Minibinder mutations against bacterial hyaluronan synthase

The target is a bacterial hyaluronan synthase.

Target sequence: MSTSSVCFSVFLPVRNGGSYLKLCVRSILDQTYPNFELHVLDNASTDDSVPWLSSLKDPRVHIWQSPRVLSIEDSWARIRNVPKRDYMTFLGHDDLFDPQYLERARTLIERFPDASLYETGSRLINAAGETIRRCKPVAERETAAQYLEARLTYRRDALGTGFVMRSGDYDRLGGIPPFERLLFADDALWLSLAKLSWKAADPRESLSIRIHERSESASMPSTWRSIFLGLDQFTRFLERFIEEDEPCRNVYRRMGPSFLARYHRNIYIYALMEACQKGERIDPAILRQIESSLAGKTSGAVKALPWSFPVKTLEALNRSRFRSQVDRLWKIYYRIRTHSA

Starting binder sequence: LSKKLVKYLVNLFEEFSDDHPDNEEAKEYYEELREIYEEDGGDDDEDSDGDFDKKEIISILKKFLKVVKKNADDMLDYLYAAIIQAIIEALE

A model of the two together, with the target as the first chain:
Amino acid sequence: MSTSSVCFSVFLPVRNGGSYLKLCVRSILDQTYPNFELHVLDNASTDDSVPWLSSLKDPRVHIWQSPRVLSIEDSWARIRNVPKRDYMTFLGHDDLFDPQYLERARTLIERFPDASLYETGSRLINAAGETIRRCKPVAERETAAQYLEARLTYRRDALGTGFVMRSGDYDRLGGIPPFERLLFADDALWLSLAKLSWKAADPRESLSIRIHERSESASMPSTWRSIFLGLDQFTRFLERFIEEDEPCRNVYRRMGPSFLARYHRNIYIYALMEACQKGERIDPAILRQIESSLAGKTSGAVKALPWSFPVKTLEALNRSRFRSQVDRLWKIYYRIRTHSA
Amino acid sequence: LSKKLVKYLVNLFEEFSDDHPDNEEAKEYYEELREIYEEDGGDDDEDSDGDFDKKEIISILKKFLKVVKKNADDMLDYLYAAIIQAIIEALE
Repeated sequence: MSTSSVCFSVFLPVRNGGSYLKLCVRSILDQTYPNFELHVLDNASTDDSVPWLSSLKDPRVHIWQSPRVLSIEDSWARIRNVPKRDYMTFLGHDDLFDPQYLERARTLIERFPDASLYETGSRLINAAGETIRRCKPVAERETAAQYLEARLTYRRDALGTGFVMRSGDYDRLGGIPPFERLLFADDALWLSLAKLSWKAADPRESLSIRIHERSESASMPSTWRSIFLGLDQFTRFLERFIEEDEPCRNVYRRMGPSFLARYHRNIYIYALMEACQKGERIDPAILRQIESSLAGKTSGAVKALPWSFPVKTLEALNRSRFRSQVDRLWKIYYRIRTHSA
Repeated sequence: LSKKLVKYLVNLFEEFSDDHPDNEEAKEYYEELREIYEEDGGDDDEDSDGDFDKKEIISILKKFLKVVKKNADDMLDYLYAAIIQAIIEALE
């Protein structure tokens, strides 16, 4: 009947996906809702990813190979050139759909045909596939302004997967914006889509997002400079975005300065971690760059950070004969972050 | 327990509490540790060992750590937690 007419285009960018790719693809092919196409965007993989994908005998699977290694921005830009069904979604090659993910997405679309963005609840899993934690709850109904507030106040996780949208809207908006390393590009896309109408969600956990040492966030580390540039691009996006939307403007005025201050403190700590890994002092230019970026928005936000007790402790240890304790502290940090309830 | 270490912990708790003004539990544990430090003479003779109950200090640290972890969202929060955890492990 009418529910069987919904068809999804599932996009899967990958480079050297290894064993995780096989689990990911199997989770897609084993969906209880069968009406989809899988588009694998291979970025010049050198492992067995493409041979394995080519061995699949499922007519829903389409492989798009690049002859050379592309930046993540250019690799994802290829999505706009793929013929698409009416609805689309992304999945990272190390993530998993639950068996009913697409069925739940279809049900959301049928229940809320006037929404412009659809989301489900999710969970974080480790390398072995064991649950670390549930992702923060998502509201069944959200405006773009409510999404923005949840994001700027850390009441939701920042997720690049688990969203479904109309393919026509994706293409009309120009697709995912090519921010540095696609950092914050997903948030910009979600805001732009939600603004077209509103965002619906099924709060049930319906997919798993894998976090491990070799994940994109850990194994291909953006430098603090990449994170800084991506945040600057997102800030410029937000400043334009709010000109046309008073509810989002009100949220940004209230919550934007504190979010930017907090995120720039994170950039400083990330840069400290990079320096400690190299046995070096943190680059003093980072404070000047951060202060320049925050000028006119908030002041003094990171000026005190070098004098905070956690930062002073790490710097003192890093310069001393107890430098091995820095490695221990980062191991404890990682353990707490990945297993924190 | 040296007075320097307990002072460091008081300052660490104070800084976290000031950064999280809505966290009543964190403020309570900060005030509790501060009172213990001040009852032992406070800043007087910081280089000496204080007359601190080690079990009491560890108990306060564990309670504060639980509060920090419950609401941790950014890298600085997790770094506070990592330092507190490391100190607990060293005292035990």

All structures and effects on binding described here come from computation, not experiment.

The first mutant changes the binder's Ala81, which rests against the target's Ile336, to Lys. For binding to the target, the mutation is predicted to be very harmful. Lys81 still meets Ile336, but the binder's Lys69 loses that contact and its Tyr78 leaves the target's Ser340. A long, charged side chain probably crowds a spot that suits a methyl group.

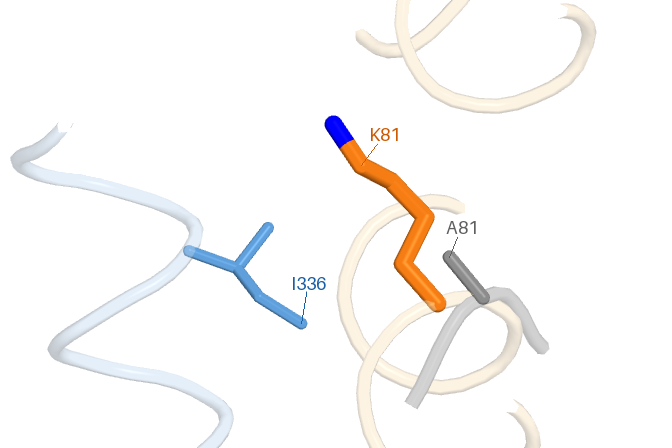
Ala81 to Lys beside Ile336, with the old side chain in gray, the new one in orange and the target in blue. The close-ups each come from a single predicted structure, whose polar contacts are dashed; the text goes by what most predictions agree on, which may be fewer bonds.

Leu12 to Thr comes paired with Tyr80 to Met. Both original residues touch the target's Pro310. With these mutations, the binder is expected to grip the target about as well as before. Met80 keeps the proline contact, while Thr12 only grazes the target's Phe309. Neither original side chain seems essential.

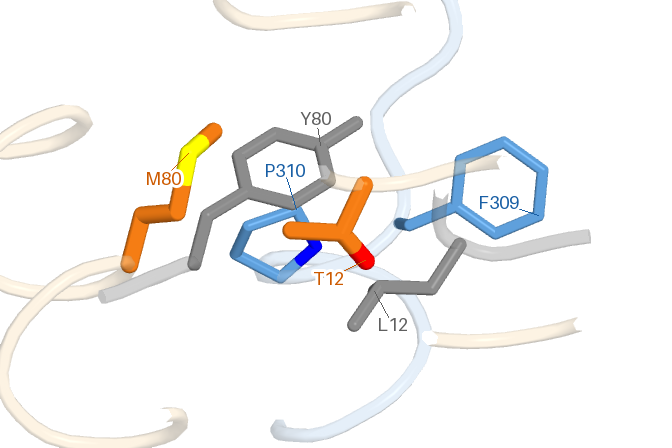
Leu12 to Thr and Tyr80 to Met, near the target's Phe309 and Pro310.

Another mutant combines Glu15 to Ala with Leu79 to Asn. Glu15 lies against the target's Ser308 and Phe309, hydrogen bonding to the latter's backbone, and Leu79 sits among its Pro310, Leu314 and Trp330. Against the running best, still the starting design, the pair likely loses on binding by a wide margin. Ala15 makes no lasting contact, and Asn79 shifts to the target's Ile269 and Tyr333, with a hydrogen bond to Asn266. Putting an amide in place of a leucine at a greasy patch is a plausible cost, though the two mutations are not separated.

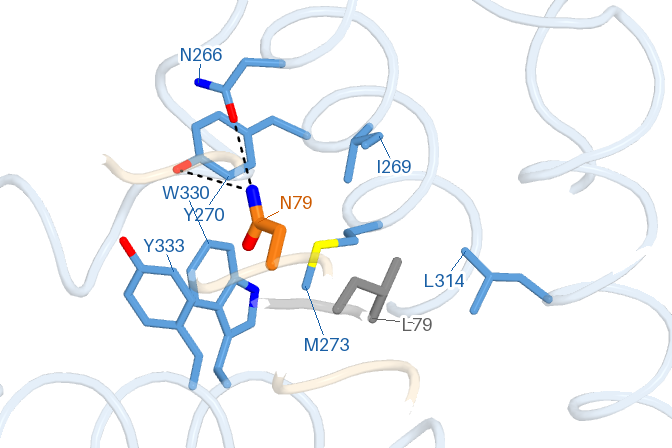
Leu79 to Asn, with target residues including Asn266, Ile269, Leu314, Trp330 and Tyr333.

Tyr8 to Leu is tried with Tyr80 to Arg. Tyr8 touches the target's Phe309 and hydrogen bonds to its Thr313, while Tyr80 touches its Pro310. The predicted effect on binding is negligible. Leu8 keeps Phe309 without the hydrogen bond, and Arg80 only brushes Ser308 and Pro310, suggesting that both the bond and the ring at 80 are dispensable.

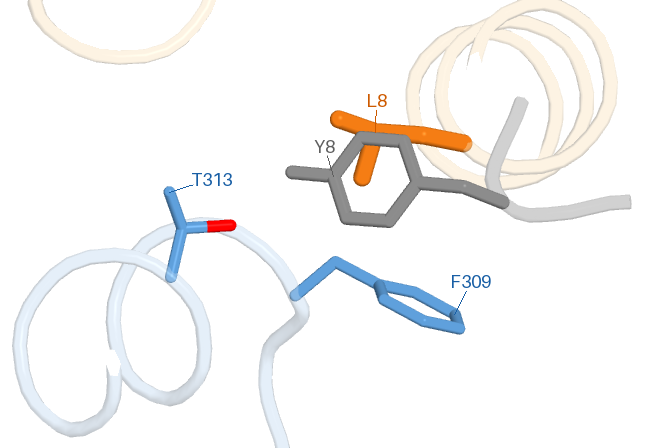
Tyr8 to Leu beside the target's Phe309 and Thr313.

Ala86, in faint contact with the target's Arg328, Leu329 and Ile332, becomes Asn. The modelled grip stays about the same. Asn86 hydrogen bonds to Arg328 and sits closer to the other two, but shielding an amide from water may cost as much as these contacts return.

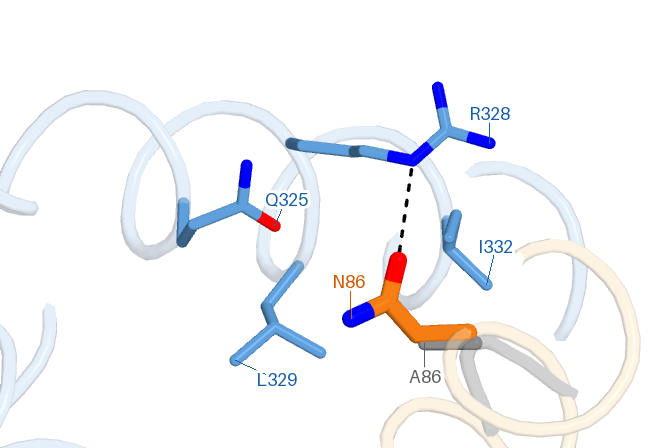
Ala86 to Asn among the target's Gln325, Arg328, Leu329 and Ile332.

Glu89 to Arg reverses a charge that forms salt bridges with the target's Arg328 and Arg335. Against the running best, this likely ties on binding. Arg89 sits near the like charge of Arg335, while the binder's Asp19 and Asp77 gain salt bridges to the target's Arg265 and Arg262. These may compensate, or the original bridges may be worth little.

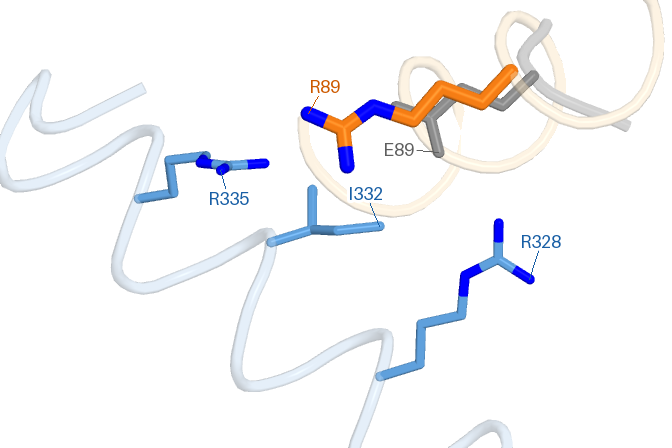
Glu89 to Arg near the target's Arg328, Ile332 and Arg335.

Leu76, which touches the target's Leu305 and Pro310, becomes Glu. For binding, the mutation is predicted to be inconsequential. Glu76 forms a salt bridge with the target's Arg265, hydrogen bonds to Ser308 and, through backbone, to Asn266, and touches Ile269 and Pro310. The binder's Met75 loses its hold on Asn266, so gains and losses may cancel. Position 76 appears to accept a polar residue.

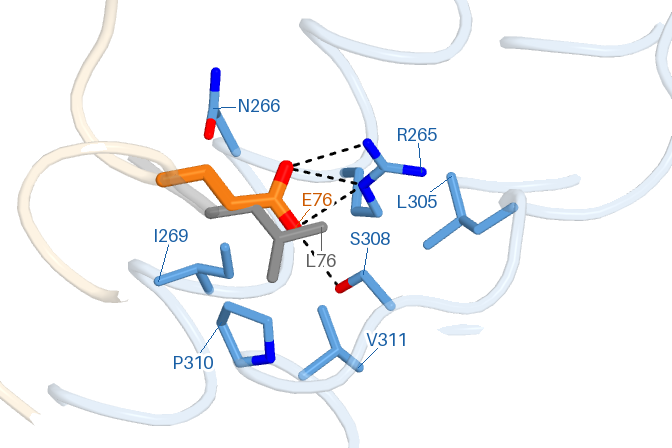
Leu76 to Glu, with target residues including Arg265, Asn266, Ser308 and Pro310.

Leu79 to Val shortens the side chain facing the target's Pro310, Leu314 and Trp330. This binder is expected to hold the target about equally well. Val79 trades Leu314 for Tyr333 and keeps the others. Together with the Asn mutant, this hints that nonpolar character matters more here than length.

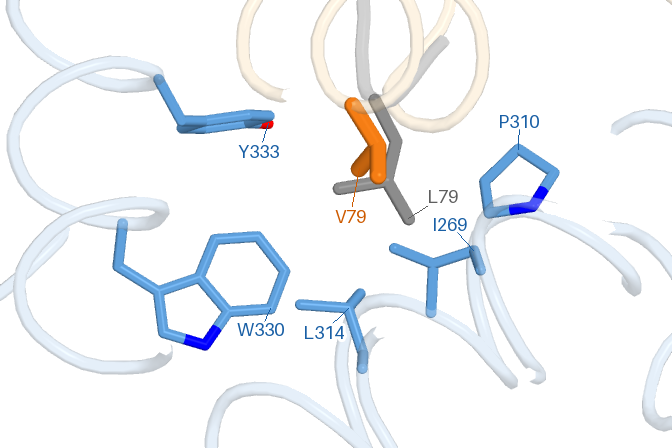
Leu79 to Val among the target's Ile269, Pro310, Leu314, Trp330 and Tyr333.

Tyr8 to Val and Leu12 to Ile alter the residues that meet the target's Phe309 and Thr313, and its Pro310, respectively. Against the running best, the pair likely loses on binding. Val8 retains only Phe309, which Ile12 just skims. Each position tolerated a change in an earlier mutant, so the cost may come from weakening both at once, or from placing two beta-branched residues in one helix.

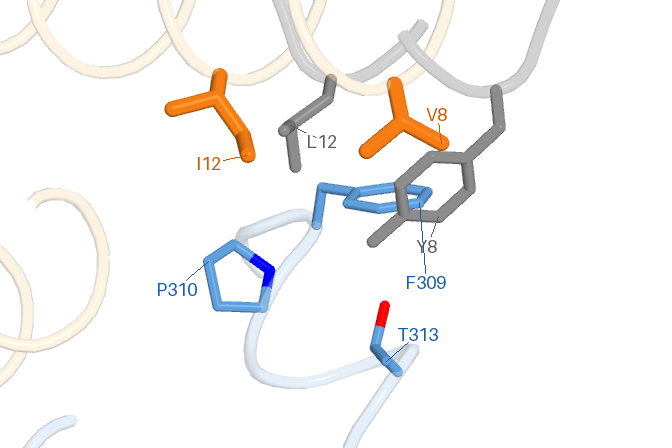
Tyr8 to Val and Leu12 to Ile, facing the target's Phe309, Pro310 and Thr313.

Met75, at the start of the binder's fourth helix, becomes Pro. The methionine touches the target's Asn266, Ile269, Tyr270 and Tyr333, with a backbone hydrogen bond to Asn266. For binding, the mutation is predicted to be beneficial, and this mutant becomes the running best. Pro75 loses the hydrogen bond but keeps the same neighbors. Proline suits the first turn of a helix and may hold this segment in shape while still offering a nonpolar surface.

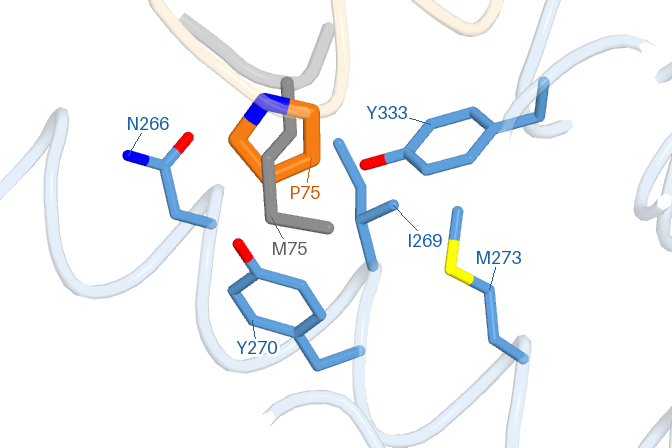
Met75 to Pro against the target's Asn266, Ile269, Tyr270, Met273 and Tyr333.

On the Pro75 design, Asp19 to Glu and Asp40 to Asn change residues with no persistent target contact. The predicted grip is about the same. Glu19 just reaches the target's Arg265 and Asn40 stays clear of the interface, so there is probably little to gain or lose.

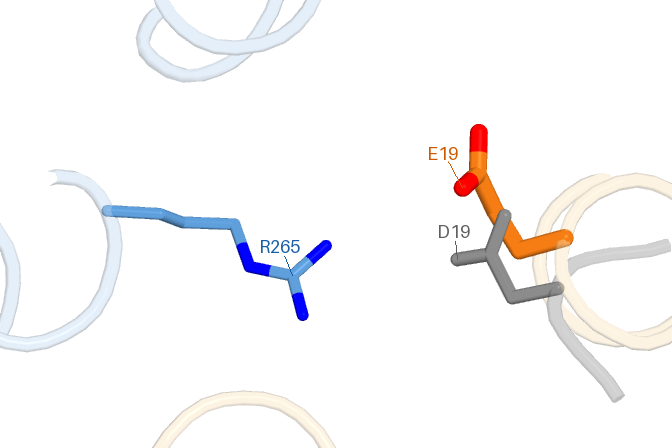
Asp19 to Glu near the target's Arg265.

Leu76 to Ser is paired with Tyr80 to Trp. In the running best, Leu76 touches the target's Arg265, Ile269 and Pro310, and Tyr80 also meets Pro310. This mutant likely loses on binding. Ser76 makes only glancing contacts, and Trp80 finds no partner beyond Pro310. Serine may be too short to fill the site, though the bulky tryptophan could also be responsible.

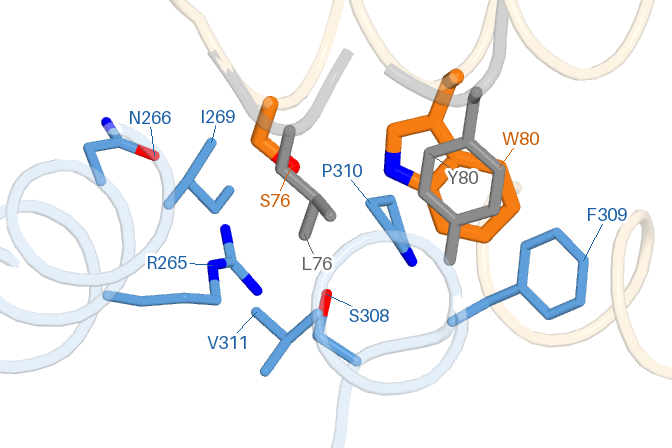
Leu76 to Ser and Tyr80 to Trp, with target residues including Arg265, Ile269 and Pro310.

Tyr78, lying against the target's Tyr333, Ile336 and Arg337, becomes Gln. The mutation is predicted to be very harmful to binding. Gln78 touches and hydrogen bonds to Tyr333 but loses the other two, and the binder's Pro75 leaves the target's Ile269. A hydrogen bond apparently cannot replace the broad face of the ring.

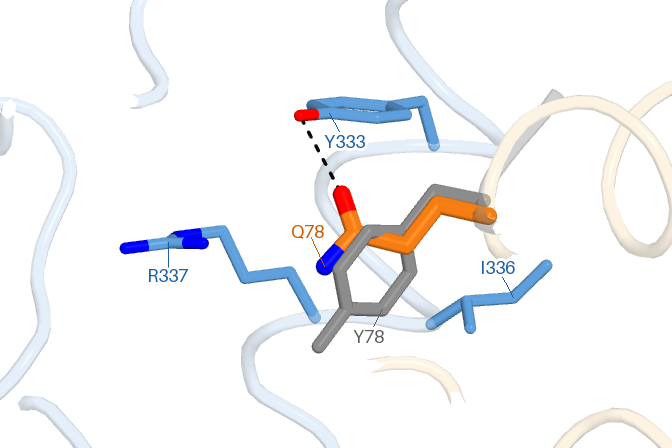
Tyr78 to Gln beside the target's Tyr333, Ile336 and Arg337.

Ala81 to Val adds two methyl groups at the contact with the target's Ile336. This binder is expected to grip the target far worse. Val81 still touches Ile336, but the binder's Lys69 again loses it. Since an uncharged residue also does badly here, size is the likely problem for both Val and Lys.

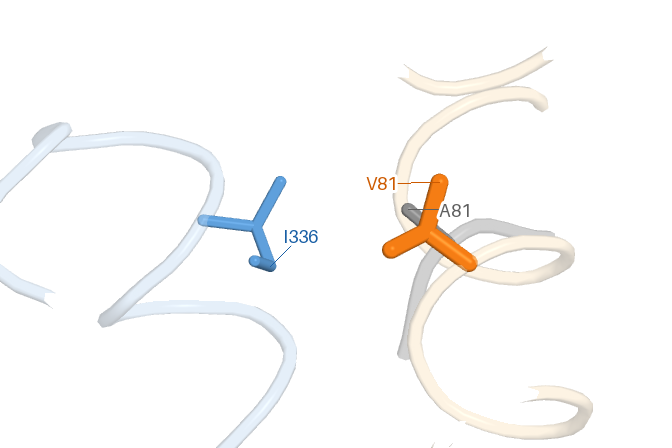
Ala81 to Val beside the target's Ile336.

Glu15 to Met comes with Asp73 to Glu. Glu15 contacts the target's Ser308 and Phe309, and Asp73 forms a salt bridge with its Lys136. Against the running best, the pair likely ties on binding. Met15 keeps both neighbors without the hydrogen bond to the Phe309 backbone, and Glu73 bridges to Lys136 and Arg262. Position 15 seems not to need a charge, unless the added bridge masks a loss.

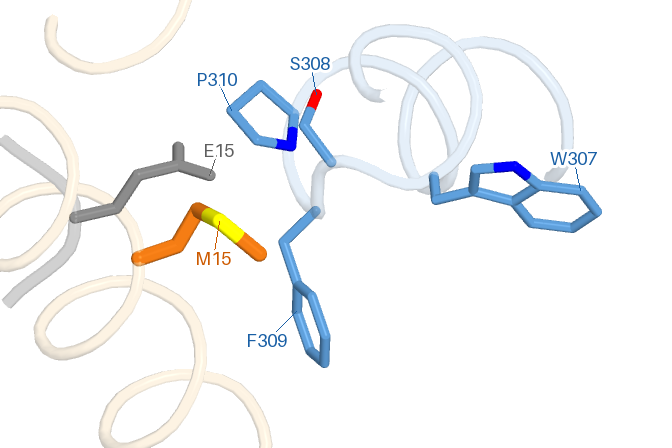
Glu15 to Met beside the target's Trp307, Ser308, Phe309 and Pro310.

Tyr78 to His is combined with Glu89 to Gln. Tyr78 spans the target's Tyr333, Ile336 and Arg337, and Glu89 forms a salt bridge with its Arg328. The predicted effect on binding is harmful. His78 keeps Tyr333 and Arg337 but misses Ile336, while Gln89 hydrogen bonds to Arg328. Because position 89 earlier tolerated a charge reversal, the smaller ring at 78 is the likelier cause.

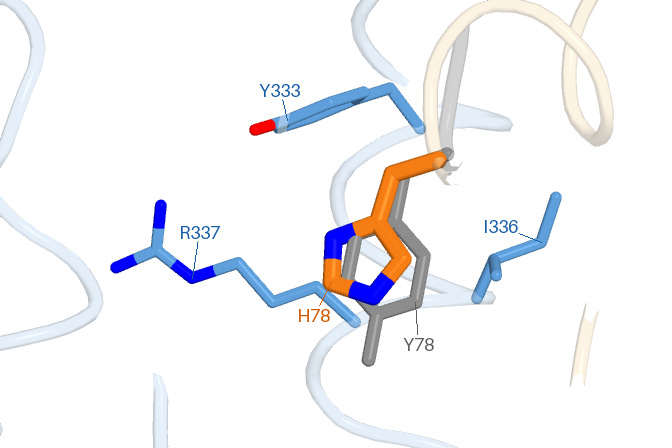
Tyr78 to His beside the target's Tyr333, Ile336 and Arg337.

Leu76 to Asn is paired with Tyr80 to Thr. Both old residues touch the target's Pro310, and Leu76 also meets its Arg265 and Ile269. With these mutations, the binder is predicted to grip the target better, and both are carried forward. Asn76 keeps Arg265 and Ile269 and hydrogen bonds to the target's Ser308, while Thr80 scarcely reaches Pro310. Asparagine may suit this partly polar site, but Glu76 also bonded to Ser308 without a gain, so the smaller residue at 80 may matter too.

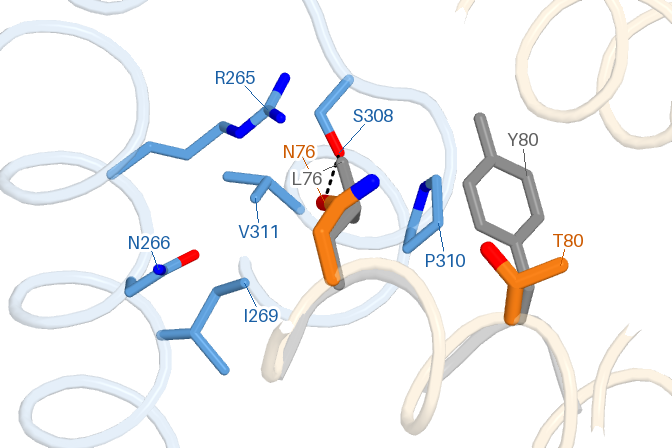
Leu76 to Asn and Tyr80 to Thr, with target residues including Arg265, Ile269, Ser308 and Pro310.

The best design overall carries Met75 to Pro, Leu76 to Asn and Tyr80 to Thr. It is predicted to bind better than the starting design, and its interface is modelled with confidence.

Final binder sequence: LSKKLVKYLVNLFEEFSDDHPDNEEAKEYYEELREIYEEDGGDDDEDSDGDFDKKEIISILKKFLKVVKKNADDPNDYLTAAIIQAIIEALE

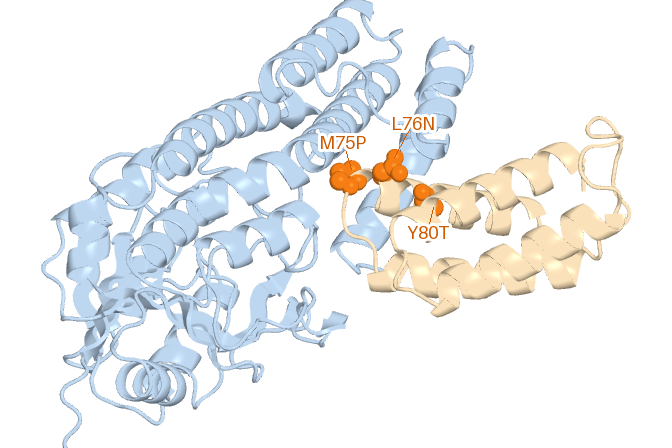
The final complex, with the target in pale blue, the binder in pale orange and the side chains that differ from the start as orange spheres.

The predictions favor a binder whose fourth helix fits closely against the target's nonpolar side chains. They prefer Pro at 75 against the target's Ile269, Tyr270 and Tyr333, the full Tyr ring at 78 across its Tyr333, Ile336 and Arg337, a nonpolar Leu or Val at 79, and a small Ala at 81 facing its Ile336. Asn at 76 with Thr at 80 is the best pairing tried near the target's Ser308 and Pro310. On the first helix, binder positions 8, 12 and 15 cover the target's Phe309 and Pro310 and allow some substitution. Acidic binder residues at 73, 74 and 77 face the target's Arg262, although added salt bridges bring no clear predicted gain.

The changes to avoid are extra bulk at 81, a smaller and more polar residue at 78, and the pairings of Ala15 with Asn79, Val8 with Ile12, and Ser76 with Trp80.